Minibinder mutations against a Nitrospira DUF3786 protein

The target was a DUF3786 domain-containing protein from an unclassified Nitrospira, and the sequence used may be a single domain of it.

Target sequence: MSSPSQPPFRHLRSKIQEWNAGDLLQTGEQSCQRFRQVAPLHLAPIVTALQEVLQAEGLRATIHDMSDERRHLSLLIEPFDIAITFGPDETPHCFQMSACRRANPENECKALISYQDLELDLGHVMEIIEDVVLRILGPRRASC

Starting binder, 78 residues: NPNVITAEDIERFERILERLLEEAEREGNERAARRAGYVLALLRVYKRKYNEGRAEILYGAKEIMEKSIAAIERALAQ

Here is the predicted structure of the unmutated complex.
């Protein structure tokens, strides 16, 4: 008569079921593998172009290649202590970009960038990257 | 062979992108001008790597450049 089924934490249970099927582990490994293959070939030149533009405008910027694990590619904009980091996403279709000021790490700006766009439309990819950089730099440009 | 970027390709892409940038600026198409500038900046990196003999990093660069140029041309046609 009364339903005995009281499944609390429905969303957590659903997530664990996805995990137990192995989808998230295998997808995550595929995503990490794709980033390791693509980043040195197609992302590193873009990060170099960004570094050169920043330095031409007087902002010292240093690229950090974490080659030991090859999980991330980073650019530090040194005068503002801004760390820009590219790394794998949960899925193999995209990689992620995040930017933060180390003094205010809670003020993080993020974007997802598809590998398809990297192959088809570099202008769009670089537009996304610039938008993230402008957002993390941005609170003072409106007041100045 | 046919997908490997050459010095002639790099010079051709540079001329095309410079013309597209000038056209976009003349027409007031800020988005196309910005995108042409981005792709030109990347082409400069490819040119440097080509001149340094690091051709393995340039695998697939010709097709990507061609498709990215076509995307700018479509944006200018709108």
């Amino acid at each position: 008569m009364s339903s005995p089924s009281q499944p609390p934490f429905r969303h957590l249970r659903s997530k664990i079921q996805e995990w137990n099927a192995g989808d998230l582990l295998q997808t995550g490994e595929q995503s990490c593998q794709r980033f390791r293959q693509v980043a040195p070939l197609h992302l590193a030149p873009i990060v170099t172009a960004l570094q050169e533009v920043l330095q031409a405008e007087g902002l010292r910027a240093t690229i950090h290649d974490m080659s030991d694990e090859r999980r991330h590619l980073s650019l530090l904009i040194e005068p503002f202590d801004i760390a820009i980091t590219f790394g794998p996403d949960e899925t193999p279709h995209c990689f992620q970009m995040s930017a933060c000021r180390r003094a205010n790490p809670e003020n993080e700006c993020k974007a997802l960038i598809s590998y398809q766009d990297l192959e088809l439309d570099l202008g769009h990819v670089m537009e996304i990257i610039e938008d993230v950089v402008l957002r993390i730099l941005g609170p003072r440009r409106a007041s100045c | 062979n046919p997908n490997v970027i050459t010095a002639e390709d790099i010079e051709r892409f540079e001329r095309i992108l410079e013309r597209l940038l000038e056209e976009a600026e003349r027409e007031g198409n800020e988005r196309a001008a910005r995108r042409a500038g981005y792709v030109l900046a990347l082409l400069r990196v490819y040119k440097r790597k080509y001149n340094e003999g690091r051709a393995e990093i340039l695998y697939g660069a010709k097709e990507i450049m061609e498709k990215s140029i076509a995307a700018i041309e479509r944006a200018l046609a709108q």

The site was mostly helical, spanning target residues Leu41 to Glu52 and Leu118 to Glu130. It mixed hydrophobic side chains with acidic ones, and the binder met it with its second and third helices. All structures here were computed, and the outcomes were judged from those models without any measurement.

Design 1. Isoleucine in place of Val45, with leucine in place of Ser68, came out far behind the starting binder in the prediction. Val45 had rested against target Pro45, Thr48 and Ala49, while Ser68 had hydrogen-bonded to the backbone of target Leu122. Leucine cannot make that bond and needs more room, but the variant could not be placed reliably and neither mutation was isolated.

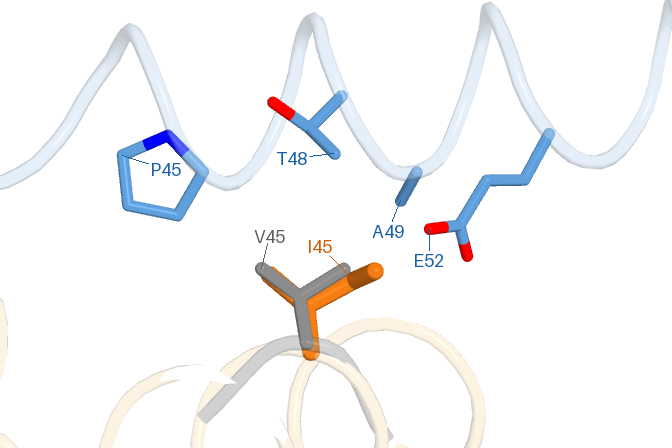
Isoleucine in place of Val45, overlaid on the earlier pose near target Pro45, Thr48 and Ala49, with the old side chain gray, the new one orange and the target blue. Each close-up shows one of several predicted models, with close polar atoms joined by dashes; the text follows the consensus of the predictions, so the two can differ.

Design 2. Glycine in place of Lys67 came out behind in the prediction. The third-helix lysine had lain against target Leu120, which glycine hardly reached, and binder Ile64 and Ser68 lost some packing too. Removing the side chain probably cost both surface contact and helix stability.

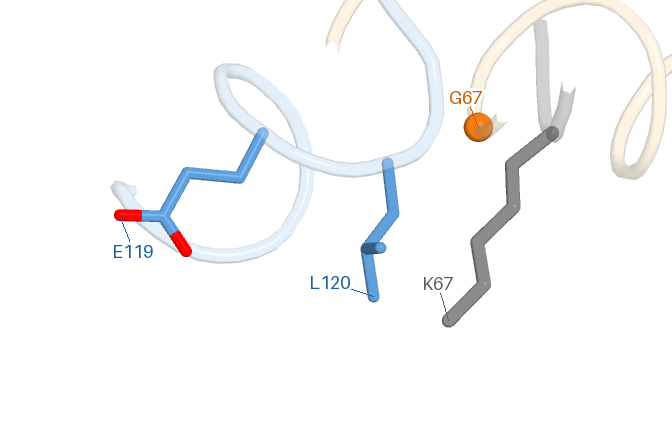
Glycine in place of Lys67, near target Glu119 and Leu120.

Design 3. With glutamate in place of Arg35 and arginine in place of Lys49, the binder fell behind in the prediction. Arg35 had formed salt bridges with target Asp121 and Glu127, whereas glutamate kept only the packing on target Gly123. Arg49 just grazed target Thr48, and third-helix contacts thinned. Putting an acid among acids was the likelier cause, though it was not tested alone.

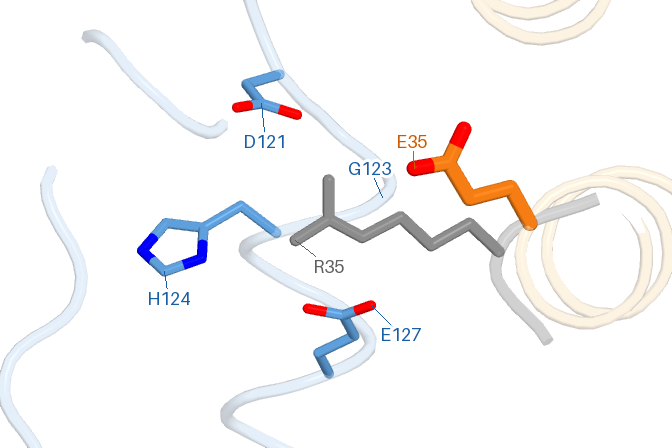
Glutamate in place of Arg35, near target Asp121, Gly123, His124 and Glu127.

Design 4. Lysine in place of Arg31 and valine in place of Tyr38 together came out far behind in the prediction. Arg31 had paired with target Glu127. Tyr38 had covered target Gly123, Met126 and Glu127 and hydrogen-bonded to Glu130. No dependable pose emerged, but lysine preserves the charge while valine lacks both ring and hydroxyl, so suspicion fell mainly on position 38.

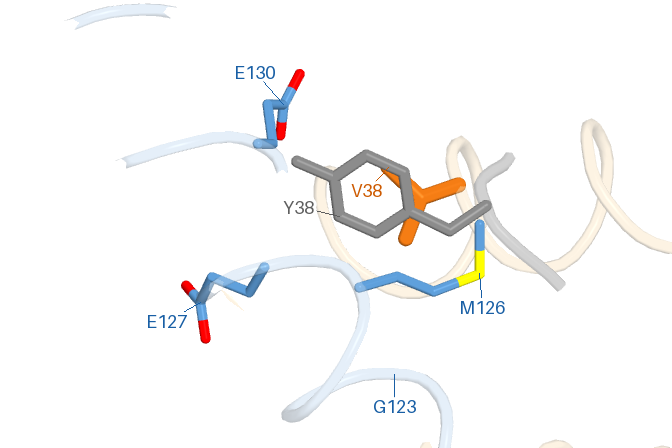
Valine in place of Tyr38, near target Gly123, Met126, Glu127 and Glu130.

Design 5. Tyrosine in place of Arg34 put the binder far behind in the prediction. The second-helix arginine had made a salt bridge with target Glu127, and the variant had no trustworthy placement. A neutral ring presumably could not stand in for a flexible positive side chain beside this acidic surface.

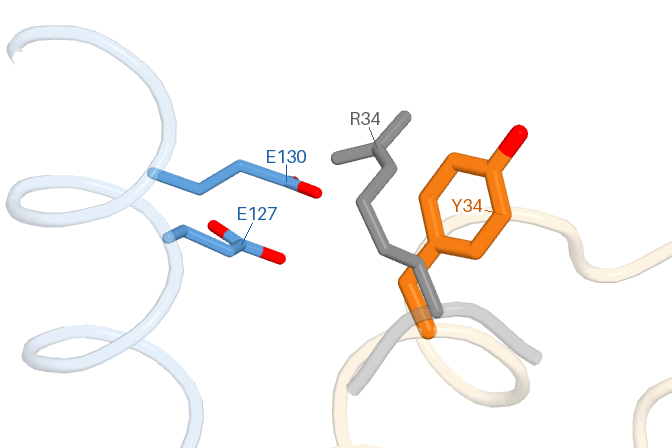
Tyrosine in place of Arg34, near target Glu127 and Glu130.

Design 6. Valine in place of Arg48 came out about level in the prediction. The salt bridge to target Glu52 disappeared and valine made no lasting contact, suggesting that this charge pair contributed little. The starting binder remained the best design so far.

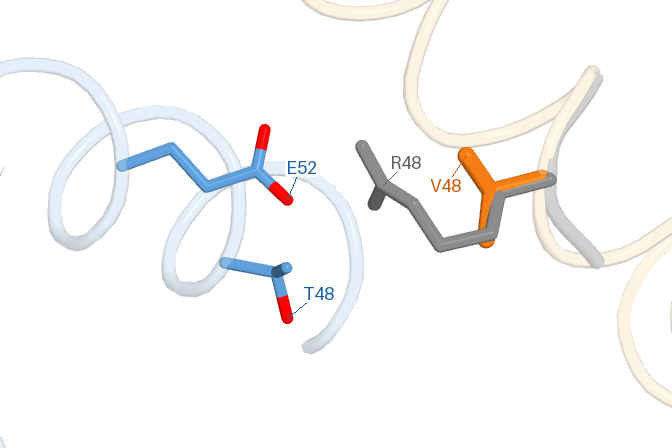
Valine in place of Arg48, near target Thr48 and Glu52.

Design 7. Phenylalanine in place of Leu58 came out ahead in the prediction and was carried forward. Neither side chain at this loop position touched the target steadily, although binder Leu42 gained packing on target Met126. The ring may have helped settle the binder's fold, but the contacts offered no direct explanation.

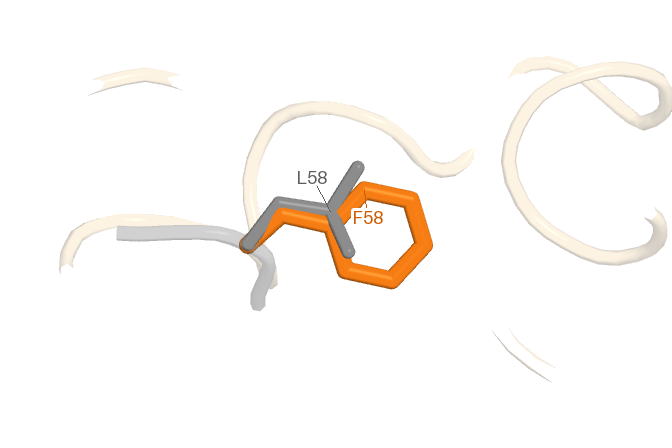
Phenylalanine in place of Leu58, with no target residue close enough to draw.

Design 8. Isoleucine in place of Val45, this time with tyrosine in place of Lys49, came out ahead of design 7 in the prediction, and both were kept. Ile45 covered the same target residues as valine with slightly more bulk. Tyr49 hydrogen-bonded to target Thr48, where lysine had made no steady contact. Either could have helped, even as binder Arg35 lost its bonds to target Asp121 and His124. Isoleucine's acceptability here pointed to Leu68 as the problem in design 1.

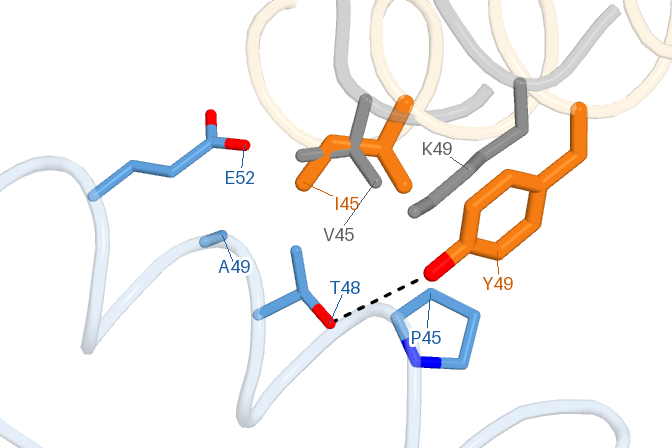
Isoleucine in place of Val45 and tyrosine in place of Lys49, near target Pro45, Thr48, Ala49 and Glu52.

Design 9. Serine in place of Ile45, combined with tyrosine in place of Ile57, came out far behind design 8 in the prediction. Serine hydrogen-bonded to the backbone of target Pro45 but lost the packing on Thr48. In the loop, Tyr57 lay against target Pro40 and Leu41, gaining on isoleucine's faint contact. Lost hydrophobic bulk at position 45 was a plausible cause, though the tyrosine could not be excluded.

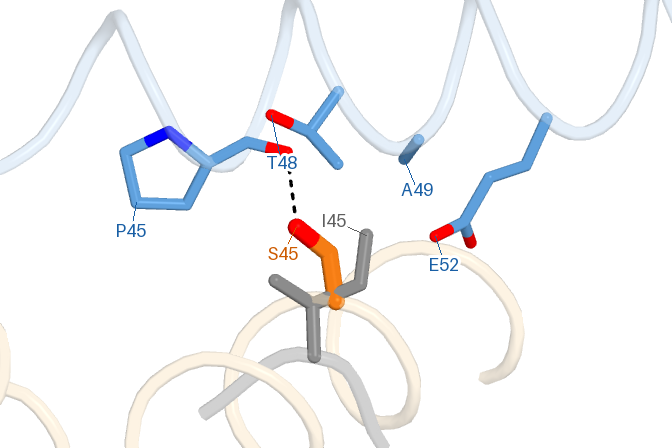
Serine in place of Ile45, near target Pro45, Thr48 and Ala49.

Design 10. Pairing methionine in place of Leu42 with glycine in place of Ala71 left the binder far behind in the prediction. Methionine kept target Ile46 and Leu122 but exchanged Met126 for Pro45. Glycine gave up alanine's contact with target Asp121, and binder Val39 came away from target Leu122. Looser central packing, a weakened third helix or both may have been responsible.

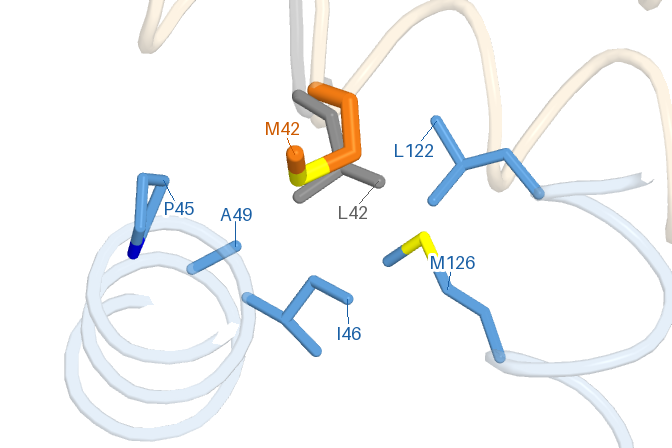
Methionine in place of Leu42, near target Pro45, Ile46, Leu122 and Met126.

Design 11. Arginine in place of Ile64 came out ahead in the prediction and became the best design so far. Isoleucine had only packed against target His42, Glu119 and Leu122. Arginine gave up Leu122 but added hydrogen bonds to His42 and the backbone of Leu118, suggesting that a long donor suited this partly polar spot. Binder Arg35 also regained its bond to target His124, and binder Leu42 its contact with target Pro45.

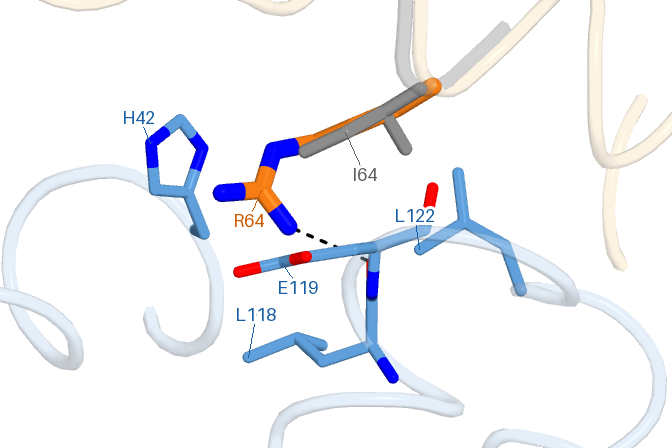
Arginine in place of Ile64, near target His42, Leu118, Glu119 and Leu122.

Design 12. Methionine in place of Arg31, with leucine in place of Lys67, finished roughly even with design 11 in the prediction and was not kept. Methionine lost the salt bridge to target Glu127, perhaps cheaply because binder Arg34 and Arg35 also served that acid. Leucine preserved the packing on target Leu120. Together with design 2, this suggested that position 67 needed a side chain more than a charge.

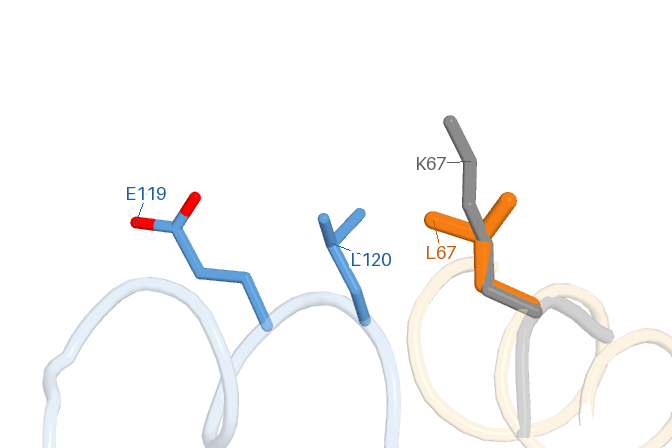
Leucine in place of Lys67, near target Glu119 and Leu120.

Design 13. Phenylalanine in place of Leu42 came out far behind in the prediction. The ring met the same target residues as leucine: Pro45, Ile46, Leu122 and Met126. However, binder Ile45 lost target Thr48, and binder Tyr46 and Tyr49 lost target Pro45, as though the extra bulk had propped the second helix away.

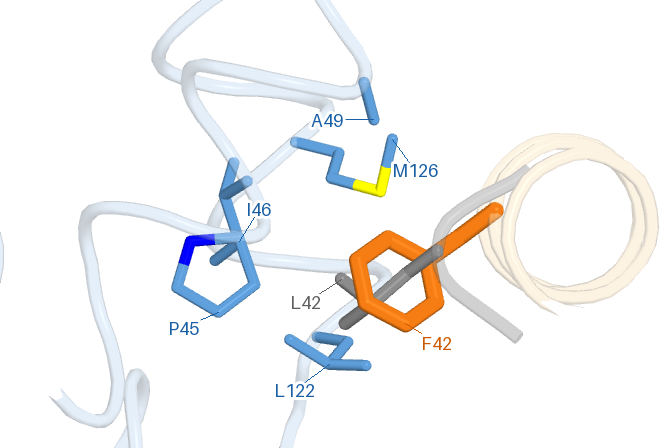
Phenylalanine in place of Leu42, near target Pro45, Ile46, Leu122 and Met126.

Design 14. With glutamate in place of Tyr38, the design landed far behind in the prediction. Glutamate still touched target Met126 and bonded to the backbone of Glu127, but it put a negative charge beside Glu130, tyrosine's former hydrogen-bond partner. Repulsion and loss of the ring probably outweighed the new salt bridges from binder Arg34 to target Glu130 and Asp131.

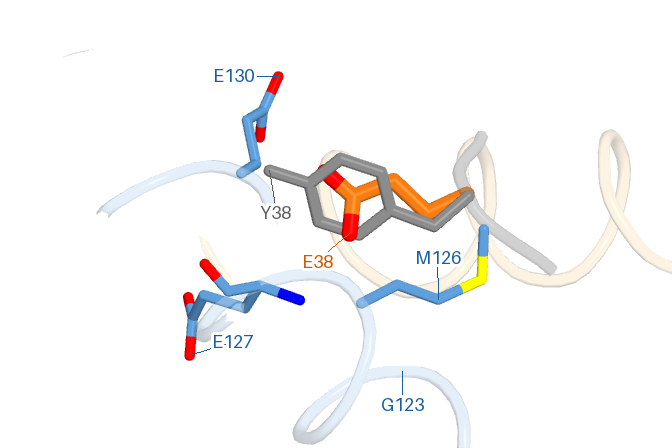
Glutamate in place of Tyr38, near target Met126, Glu127 and Glu130.

Design 15. Glutamate in place of Gly28 made little difference in the prediction and was set aside. This loop position had no steady target contact before or after, and binder Tyr49 lost its packing on target Pro45 without evident cost.

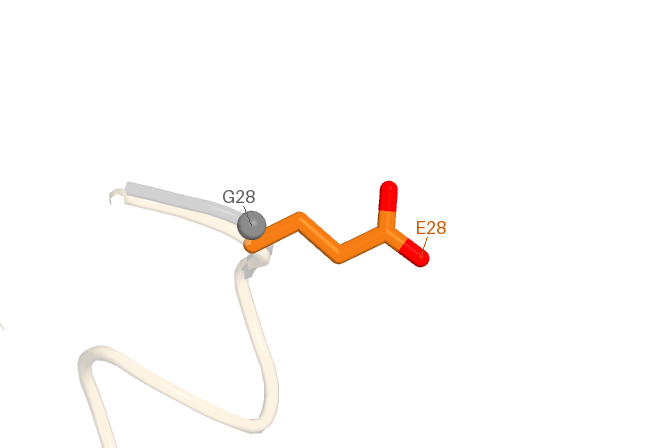
Glutamate in place of Gly28, with no target residue close enough to draw.

Design 16. Asparagine in place of Arg48 came out about level in the prediction and was not adopted. It only brushed target Glu52, so, as in design 6, the salt bridge appeared dispensable.

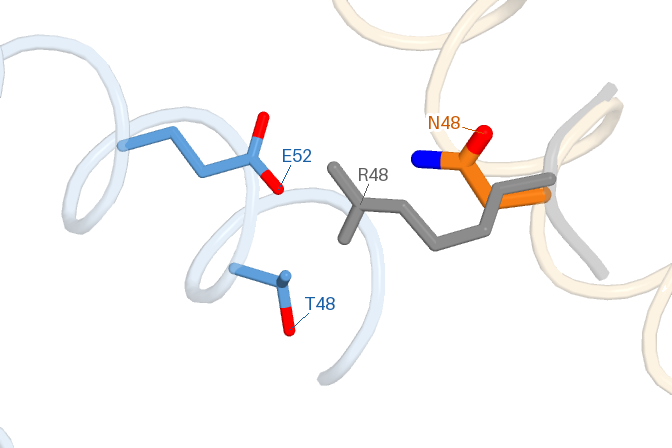
Asparagine in place of Arg48, near target Thr48 and Glu52.

Design 11 was the best overall, carrying Ile45, Tyr49, Phe58 and Arg64. It came out far ahead of the starting binder in the prediction, with a confidently modelled interface.

Final binder: NPNVITAEDIERFERILERLLEEAEREGNERAARRAGYVLALLRIYKRYYNEGRAEIFYGAKERMEKSIAAIERALAQ

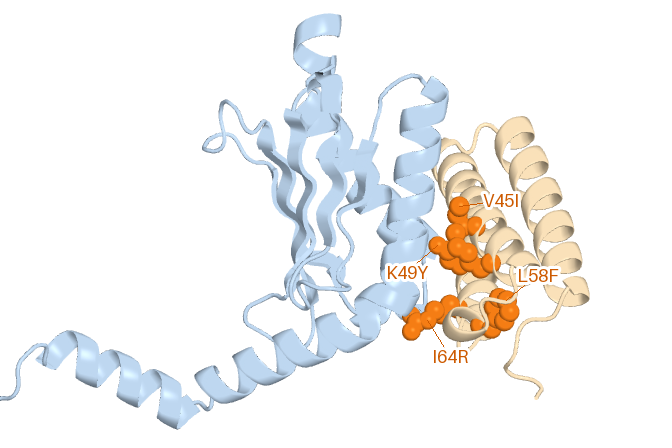
The final complex, with the target pale blue, the binder pale orange and the side chains that differ from the start as orange spheres.

The predictions favored a closely fitted hydrophobic center, with binder Leu42 among target Pro45, Ile46, Leu122 and Met126, and binder Ile45 alongside it, accompanied by Tyr49. On the acidic side, they favored arginines at binder positions 34 and 35 facing target Glu127, and tyrosine at 38 reaching target Glu130. On the third helix, they favored a long hydrogen-bond donor at 64, a side chain able to cover target Leu120 at 67, and probably the small Ser68 and Ala71. Phenylalanine was preferred at loop position 58 for unclear reasons, while positions 28, 48 and apparently 31 were tolerant. The changes to avoid, by these predictions, were an aromatic ring at 34 or 42, an acid at 38 and glycine at 67, and, less certainly, an acid at 35, serine at 45 and added bulk at 68.